Engineer: What catches my eye at this site is a tryptophan on a target strand, with two valines beside it: a greasy patch on a surface that also carries several acidic side chains. The target is a nuclear transport factor 2 family protein from Kordia, and the binder is a nanobody of 116 residues. Here are the starting sequences, with residues counted straight along each chain.
Target: MKQLIIILFLGFSINSFAQNQKIPHAEAVKTIDGVLTRMLQLLSVEKGETIDTESLRKLFLTNATFSVRAPDKSYPNPFETVSLDDFIASLKDSYYEQGFEEKEIGKVVNEFNGIANVFQSFKGSDSEENTQKGINSYQLVYLENRWWIANMIWTFETDTVKIPKKYLQKGK
Starting binder: QVQLVESGGGLVRTGGSLRLSCAASGSNVRILIVKWYRQAPGLQREWIATIWSLAFQHYASSVEGRFTGSRENEETVYLYLNNLEPEDTAVYYCEVLLAGSSETYWGQGTQVTVSS

Analyst: That tryptophan is W154, and the valines are V68 and V82. In the starting model, binder L54, in the second binding loop (CDR2), sits against all three. Around them, binder K35 in CDR1 pairs with target D93, R30 in CDR1 with D86, and framework R71 with E80. The structures and the outcomes alike are computed: these are model predictions, and no experiment has tested any of them.

Engineer: Start with G100V, in the third loop, CDR3. The backbone of binder G100 hydrogen-bonds to target D86. Is predicted binding preserved, improved or reduced?

Analyst: Reduced, by prediction. V100 finds no lasting contact with the target, and the binder settles into a shifted pose in which R71 loses its salt bridge with E80. Glycine has no side chain, so valine's added bulk is probably unwelcome here. The starting design remains the template.

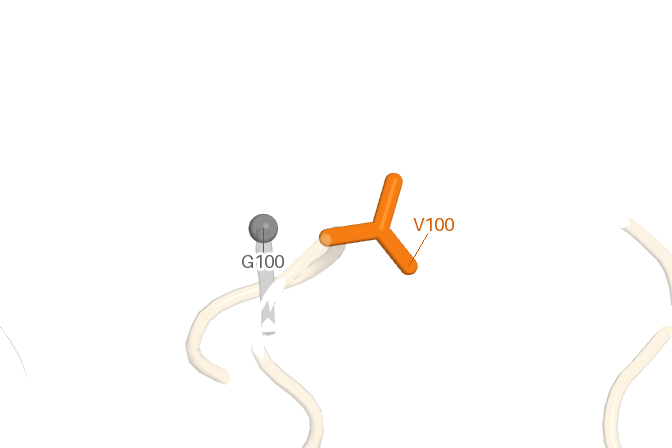
Close-up of G100V with the old binder laid onto the new pose, old side chain gray and new one orange; target residues are blue in these views, but none is close enough to be drawn here. Throughout, dashed lines are the polar contacts of just the one model drawn; the text counts only contacts that most of the models share.

Engineer: Next, a double substitution in CDR2, W52F+S53K. Binder W52 lies against target S90, D93 and Y96, while S53 only grazes E80 and V82. Does the variant show enhanced predicted affinity over the template?

Analyst: Yes, enhanced in the model, so both substitutions enter the template. F52 now touches D93, Y95 and Y96, and K53 rests on E80 and V82. The pose shifts, and the G100 backbone bond to D86 disappears. A positive lysine near acidic E80 is plausible chemistry, but the two changes come together, so neither can claim the gain.

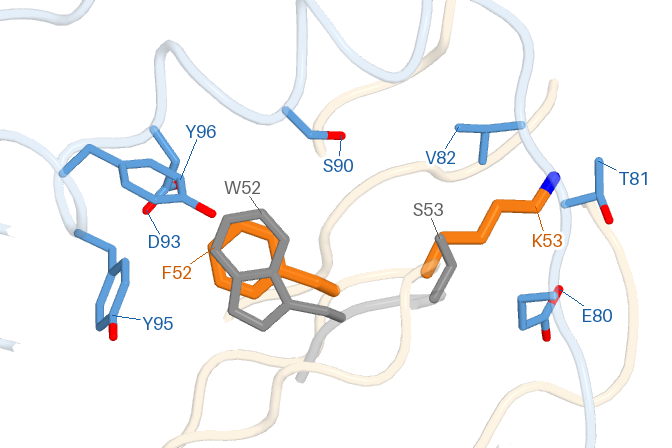
Close-up of W52F+S53K, with target residues E80, T81, V82, S90, D93, Y95 and Y96.

Engineer: Now I33R in CDR1. Binder I33 nestles against target S90 and D93. How would you categorise it: affinity-enhancing, affinity-reducing or affinity-neutral?

Analyst: Affinity-reducing, as predicted. R33 does form a salt bridge with D93, yet the variant falls behind the template. K35 already supplies a positive charge to that aspartate, so the second one may add little in return for the lost isoleucine.

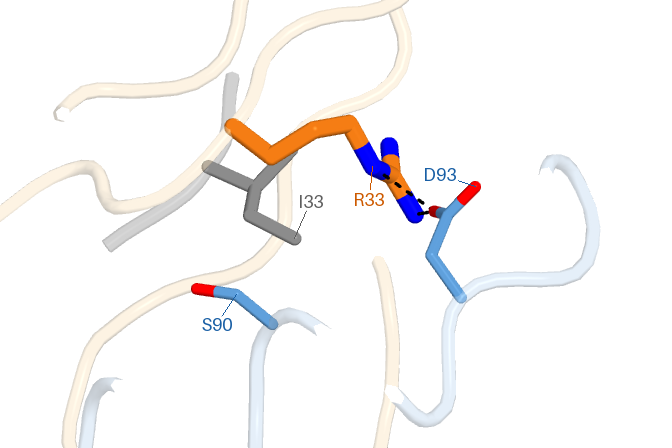
Close-up of I33R, with target residues S90 and D93.

Engineer: A99S, in CDR3. Binder A99 just reaches target D86. Is predicted binding preserved, improved or reduced?

Analyst: Improved, according to the model, and S99 joins the template. The serine hydrogen-bonds to D86, something alanine's side chain cannot do, and that is the likely reason. Framework E74 also comes near target E80, two like charges that would not be expected to help.

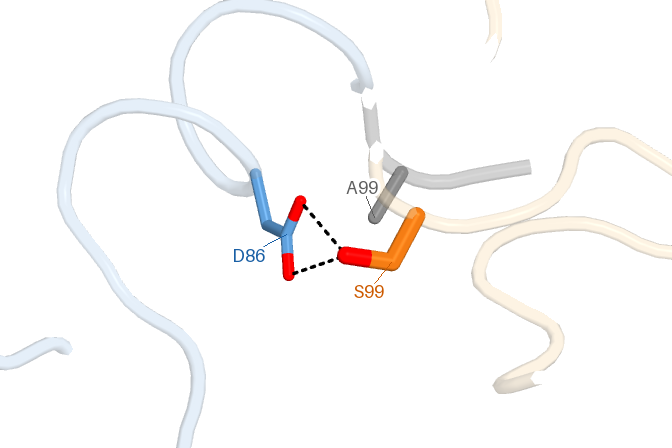
Close-up of A99S, with target residue D86.

Engineer: I51R+S99A puts a new arginine in CDR2 and returns position 99 to alanine. Binder I51 has no steady target contact, and S99 holds its hydrogen bond to D86. Does this variant show enhanced predicted affinity?

Analyst: No, it is predicted to be diminished. R51 gains a hydrogen bond to target N77, A99 is back to grazing D86, and A55 drifts off Y75. The previous comparison already shows alanine at 99 trailing serine, so that reversal probably contributes. What R51 does by itself stays unresolved.

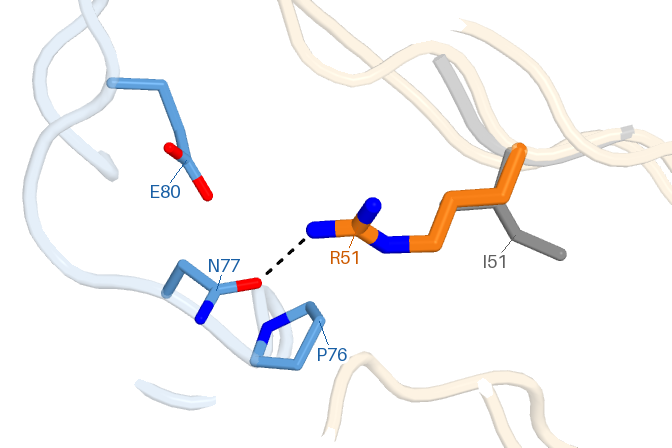
Close-up of the I51R site from the I51R+S99A variant, with target residues P76, N77 and E80.

Engineer: K35N, in CDR1. Binder K35 makes a salt bridge with target D93 and a hydrogen bond to S94. Affinity-enhancing, affinity-reducing or affinity-neutral?

Analyst: Affinity-reducing, by prediction. N35 keeps a hydrogen bond to D93, but asparagine is neutral, so the charge pairing is gone, which is the probable cost. The pose shifts too: K53 picks up a salt bridge with E80, while L54 leaves V68 and F87.

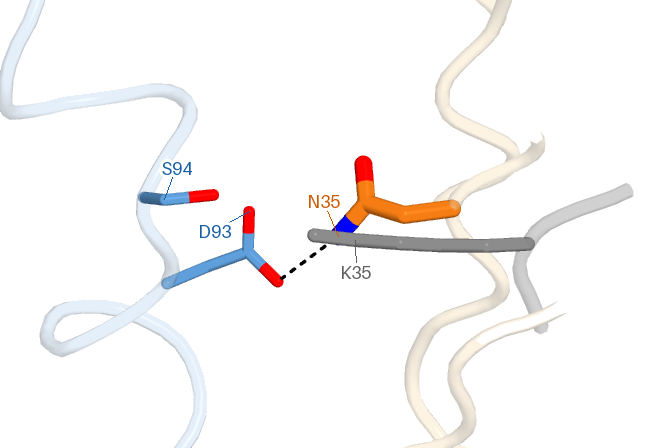
Close-up of K35N, with target residues D93 and S94.

Engineer: F56L, in CDR2. Binder F56 lies against two target aromatics, F100 and F156. Is predicted binding preserved, improved or reduced?

Analyst: Improved in the prediction, so L56 is carried forward. The leucine sits against Y95 instead, and neighbouring F52 reaches S90. A count of lost and gained contacts doesn't clearly explain the gain; a smaller greasy side chain may simply be easier to accommodate.

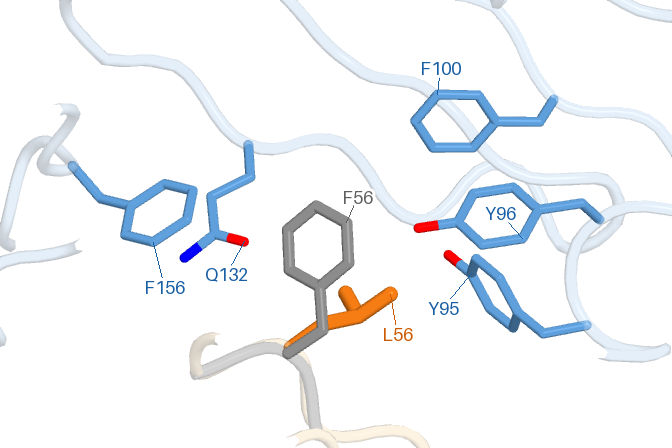
Close-up of F56L, with target residues Y95, Y96, F100, Q132 and F156.

Engineer: F52A, also in CDR2. Binder F52 now touches target S90, D93, Y95 and Y96. Does the variant show enhanced predicted affinity over the template?

Analyst: No, the model has it diminished. A52 merely grazes E80, and I33 lets go of both S90 and D93. Alanine is too small to replace the ring's broad contact, which probably accounts for the loss.

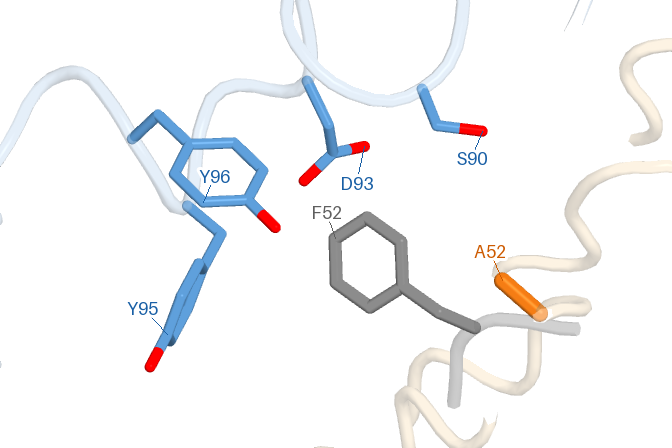
Close-up of F52A, with target residues S90, D93, Y95 and Y96.

Engineer: Q57G, near the end of CDR2. Binder Q57 rests on target P76. How do you categorise this one?

Analyst: Affinity-reducing, as modelled. G57 has no steady contact, L56 swaps Y95 for Y75, and both F52 and A55 lose a neighbour. Removing the side chain leaves nothing to hold this edge of the target, a likely cause.

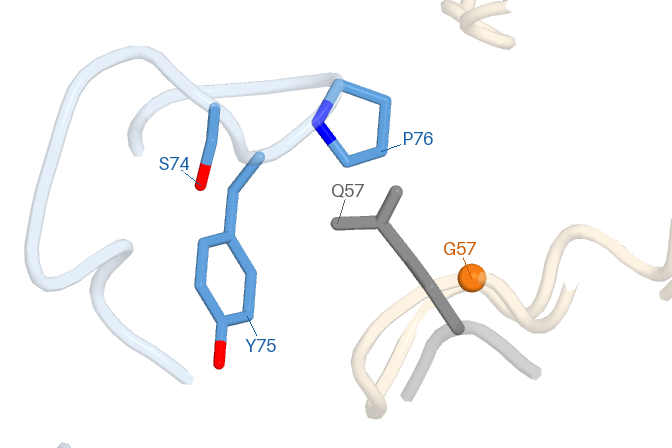
Close-up of Q57G, with target residues S74, Y75 and P76.

Engineer: Back to the tryptophan with L54F. Binder L54 touches target V68, V82, F87 and W154. Is predicted binding preserved, improved or reduced?

Analyst: Reduced, and by a large margin in the prediction. F54 still meets V82, F87 and W154 and adds S90, but it loses V68. Nearby, A55 also leaves V68 and L56 leaves Y95. The larger ring probably crowds a spot that leucine fills well.

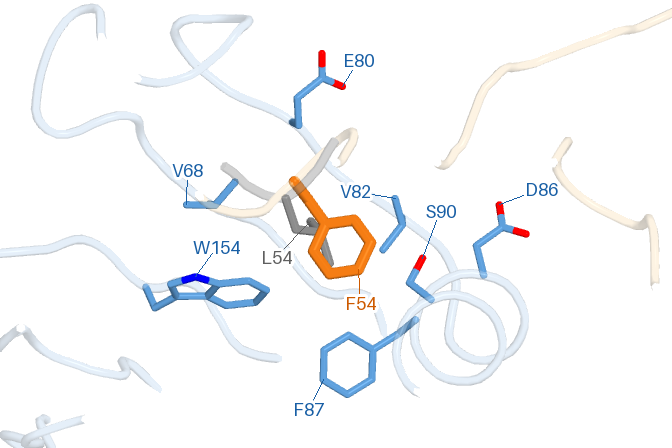
Close-up of L54F, with target residues V68, E80, V82, D86, F87, S90 and W154.

Engineer: L56Y. Binder L56 sits against target Y95. Does the variant show enhanced predicted affinity?

Analyst: No, diminished, the model says. Y56 turns to Y75 and Q132, and its backbone hydrogen-bonds to Y75. Meanwhile F52 loses S90 and Y96, and L54 loses V68. With phenylalanine also trailing leucine here, a bulky aromatic looks like a poor fit.

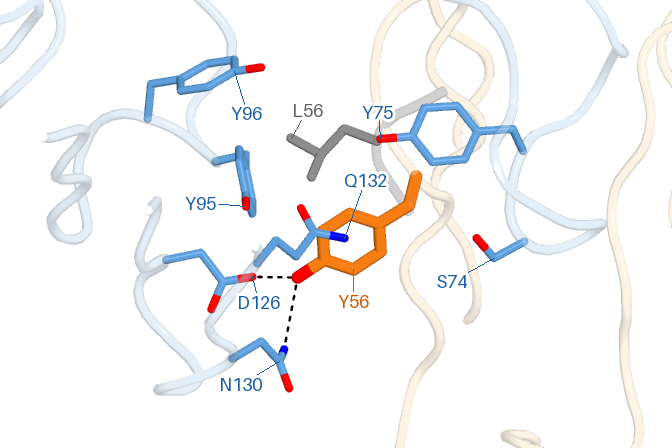
Close-up of L56Y, with target residues S74, Y75, Y95, Y96, D126, N130 and Q132.

Engineer: R30N+S99K joins CDR1 and CDR3. Binder R30 now only skims target D86, and S99 hydrogen-bonds to that same aspartate. Enhancing, reducing or neutral?

Analyst: Affinity-reducing, with a large predicted drop. N30 has no steady contact, and K99 lies against D86 without a recorded salt bridge or hydrogen bond. Opposite charges alone don't rescue the variant; losing serine's hydrogen bond may matter, but the pair cannot be separated here.

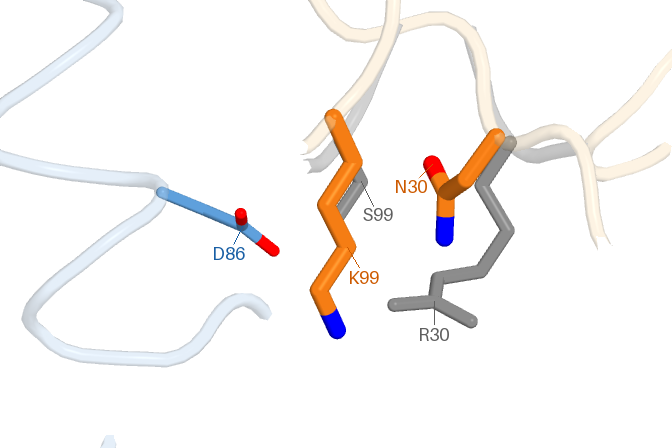
Close-up of R30N+S99K, with target residue D86.

Engineer: R30P, then, as a single substitution at that CDR1 position. The template's R30 still only skims target D86. Is predicted binding preserved, improved or reduced?

Analyst: Preserved: the prediction puts it about level with the template, which stays unchanged. P30 makes no steady contact, so the arginine was probably contributing little. That shifts some suspicion for the previous drop towards S99K, though proline is not asparagine and the question stays open.

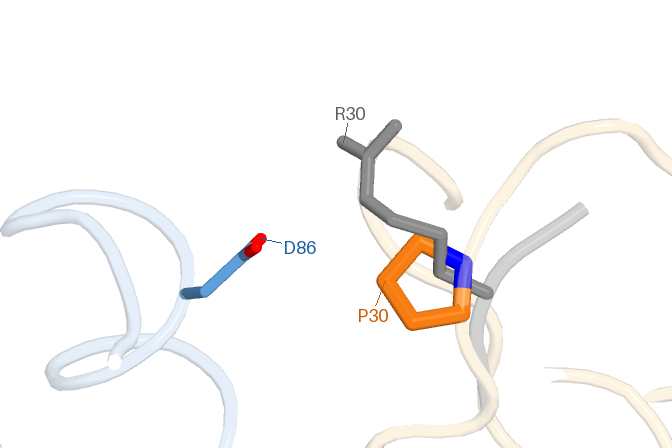
Close-up of R30P, with target residue D86.

Engineer: K53Y+L54I, side by side in CDR2. Binder K53 rests on target E80 and V82 and has a salt bridge with E80; L54 fills the patch of V68, V82, F87 and W154. Does the variant show enhanced predicted affinity?

Analyst: No, it is computed to be far weaker. Y53 still touches E80 and V82 but carries no positive charge for E80, and I54 loses F87. New hydrogen bonds, from R30's side chain to the backbone of T81 and from G100's backbone to D86, don't compensate. Either substitution could be responsible, or both.

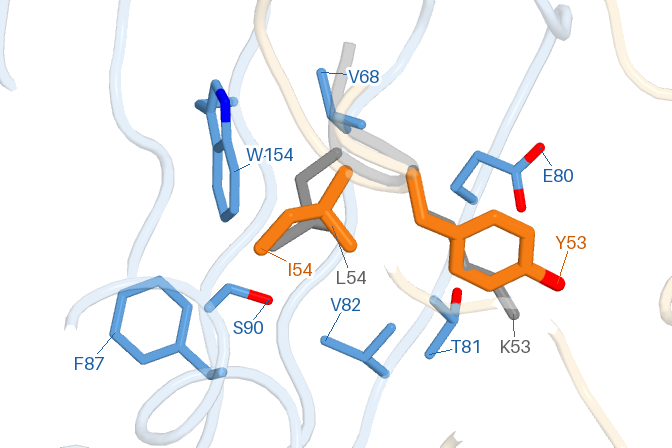
Close-up of K53Y+L54I, with target residues V68, E80, T81, V82, F87, S90 and W154.

Engineer: Q57E, where glycine has already been tried. Binder Q57 rests on target P76. How do you categorise it?

Analyst: Affinity-enhancing, by prediction, and E57 enters the template. It forms a salt bridge with target K73 and a hydrogen bond to Y75. S70 and R71 settle against Y75, and G100's backbone bond to D86 returns, although I33 and F52 both lose S90. A negative charge facing a lysine is the likeliest benefit.

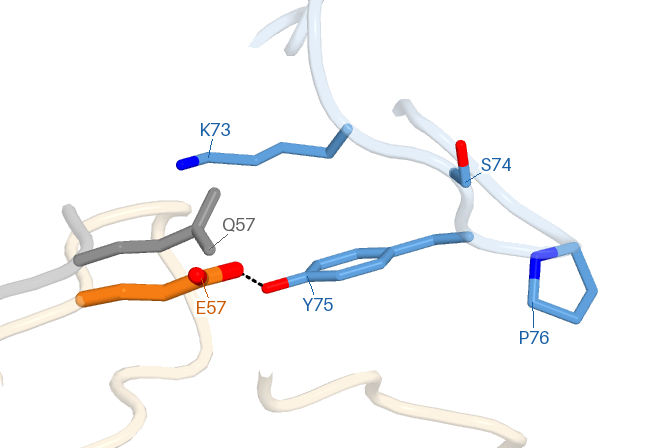
Close-up of Q57E, with target residues K73, S74, Y75 and P76.

Engineer: H58W, next door. Binder H58 sits against target Y95. Is predicted binding preserved, improved or reduced?

Analyst: Preserved, with no clear predicted change, so H58 stays. W58 touches S94, Y95 and Q98, yet the wider contact brings no visible benefit, and the contacts don't say why.

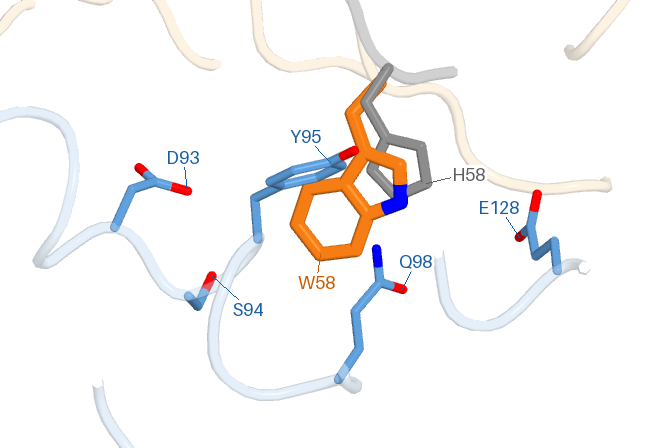
Close-up of H58W, with target residues D93, S94, Y95, Q98 and E128.

Engineer: Where does that leave the template?

Analyst: The overall best is the Q57E variant, which carries W52F, S53K, A99S, F56L and Q57E together. It is predicted to be far better than the starting design.
Final binder: QVQLVESGGGLVRTGGSLRLSCAASGSNVRILIVKWYRQAPGLQREWIATIFKLALEHYASSVEGRFTGSRENEETVYLYLNNLEPEDTAVYYCEVLLSGSSETYWGQGTQVTVSS

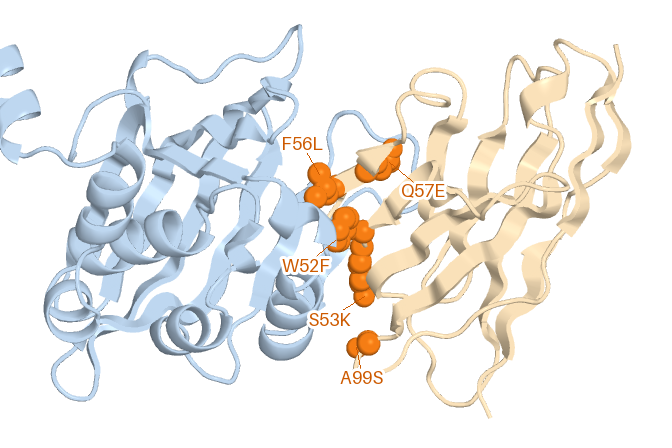
The whole final complex, target pale blue and binder pale orange, with the side chains that differ from the start as orange spheres.

Engineer: So what does this target want from a binder?

Analyst: The predictions favor a greasy centre with matched charges around it. At position 54, leucine suits the patch of V68, V82, F87 and W154; phenylalanine is far worse, and isoleucine is doubtful because it was only tried alongside K53Y. Position 52 wants an aromatic ring near D93 and Y95 rather than alanine, though phenylalanine's edge over tryptophan is unproven, since it arrived with S53K. Position 56 favors leucine over either phenylalanine or tyrosine.

For the charges, keep lysine at 35 for D93, and keep isoleucine at 33 rather than adding a second positive charge there. Lysine at 53 suits E80, though no single substitution isolates it. At 57, glutamate facing K73 beats glutamine, and glycine is worse still. At 99, a small serine that can hydrogen-bond to D86 beats alanine, while lysine looks risky. Glycine at 100 is better left alone than changed to valine.

Positions 30 and 58 look more tolerant, at least of proline and tryptophan respectively. The broader caution is that an extra contact, even a salt bridge, doesn't guarantee a better prediction when it displaces a side chain that already fits.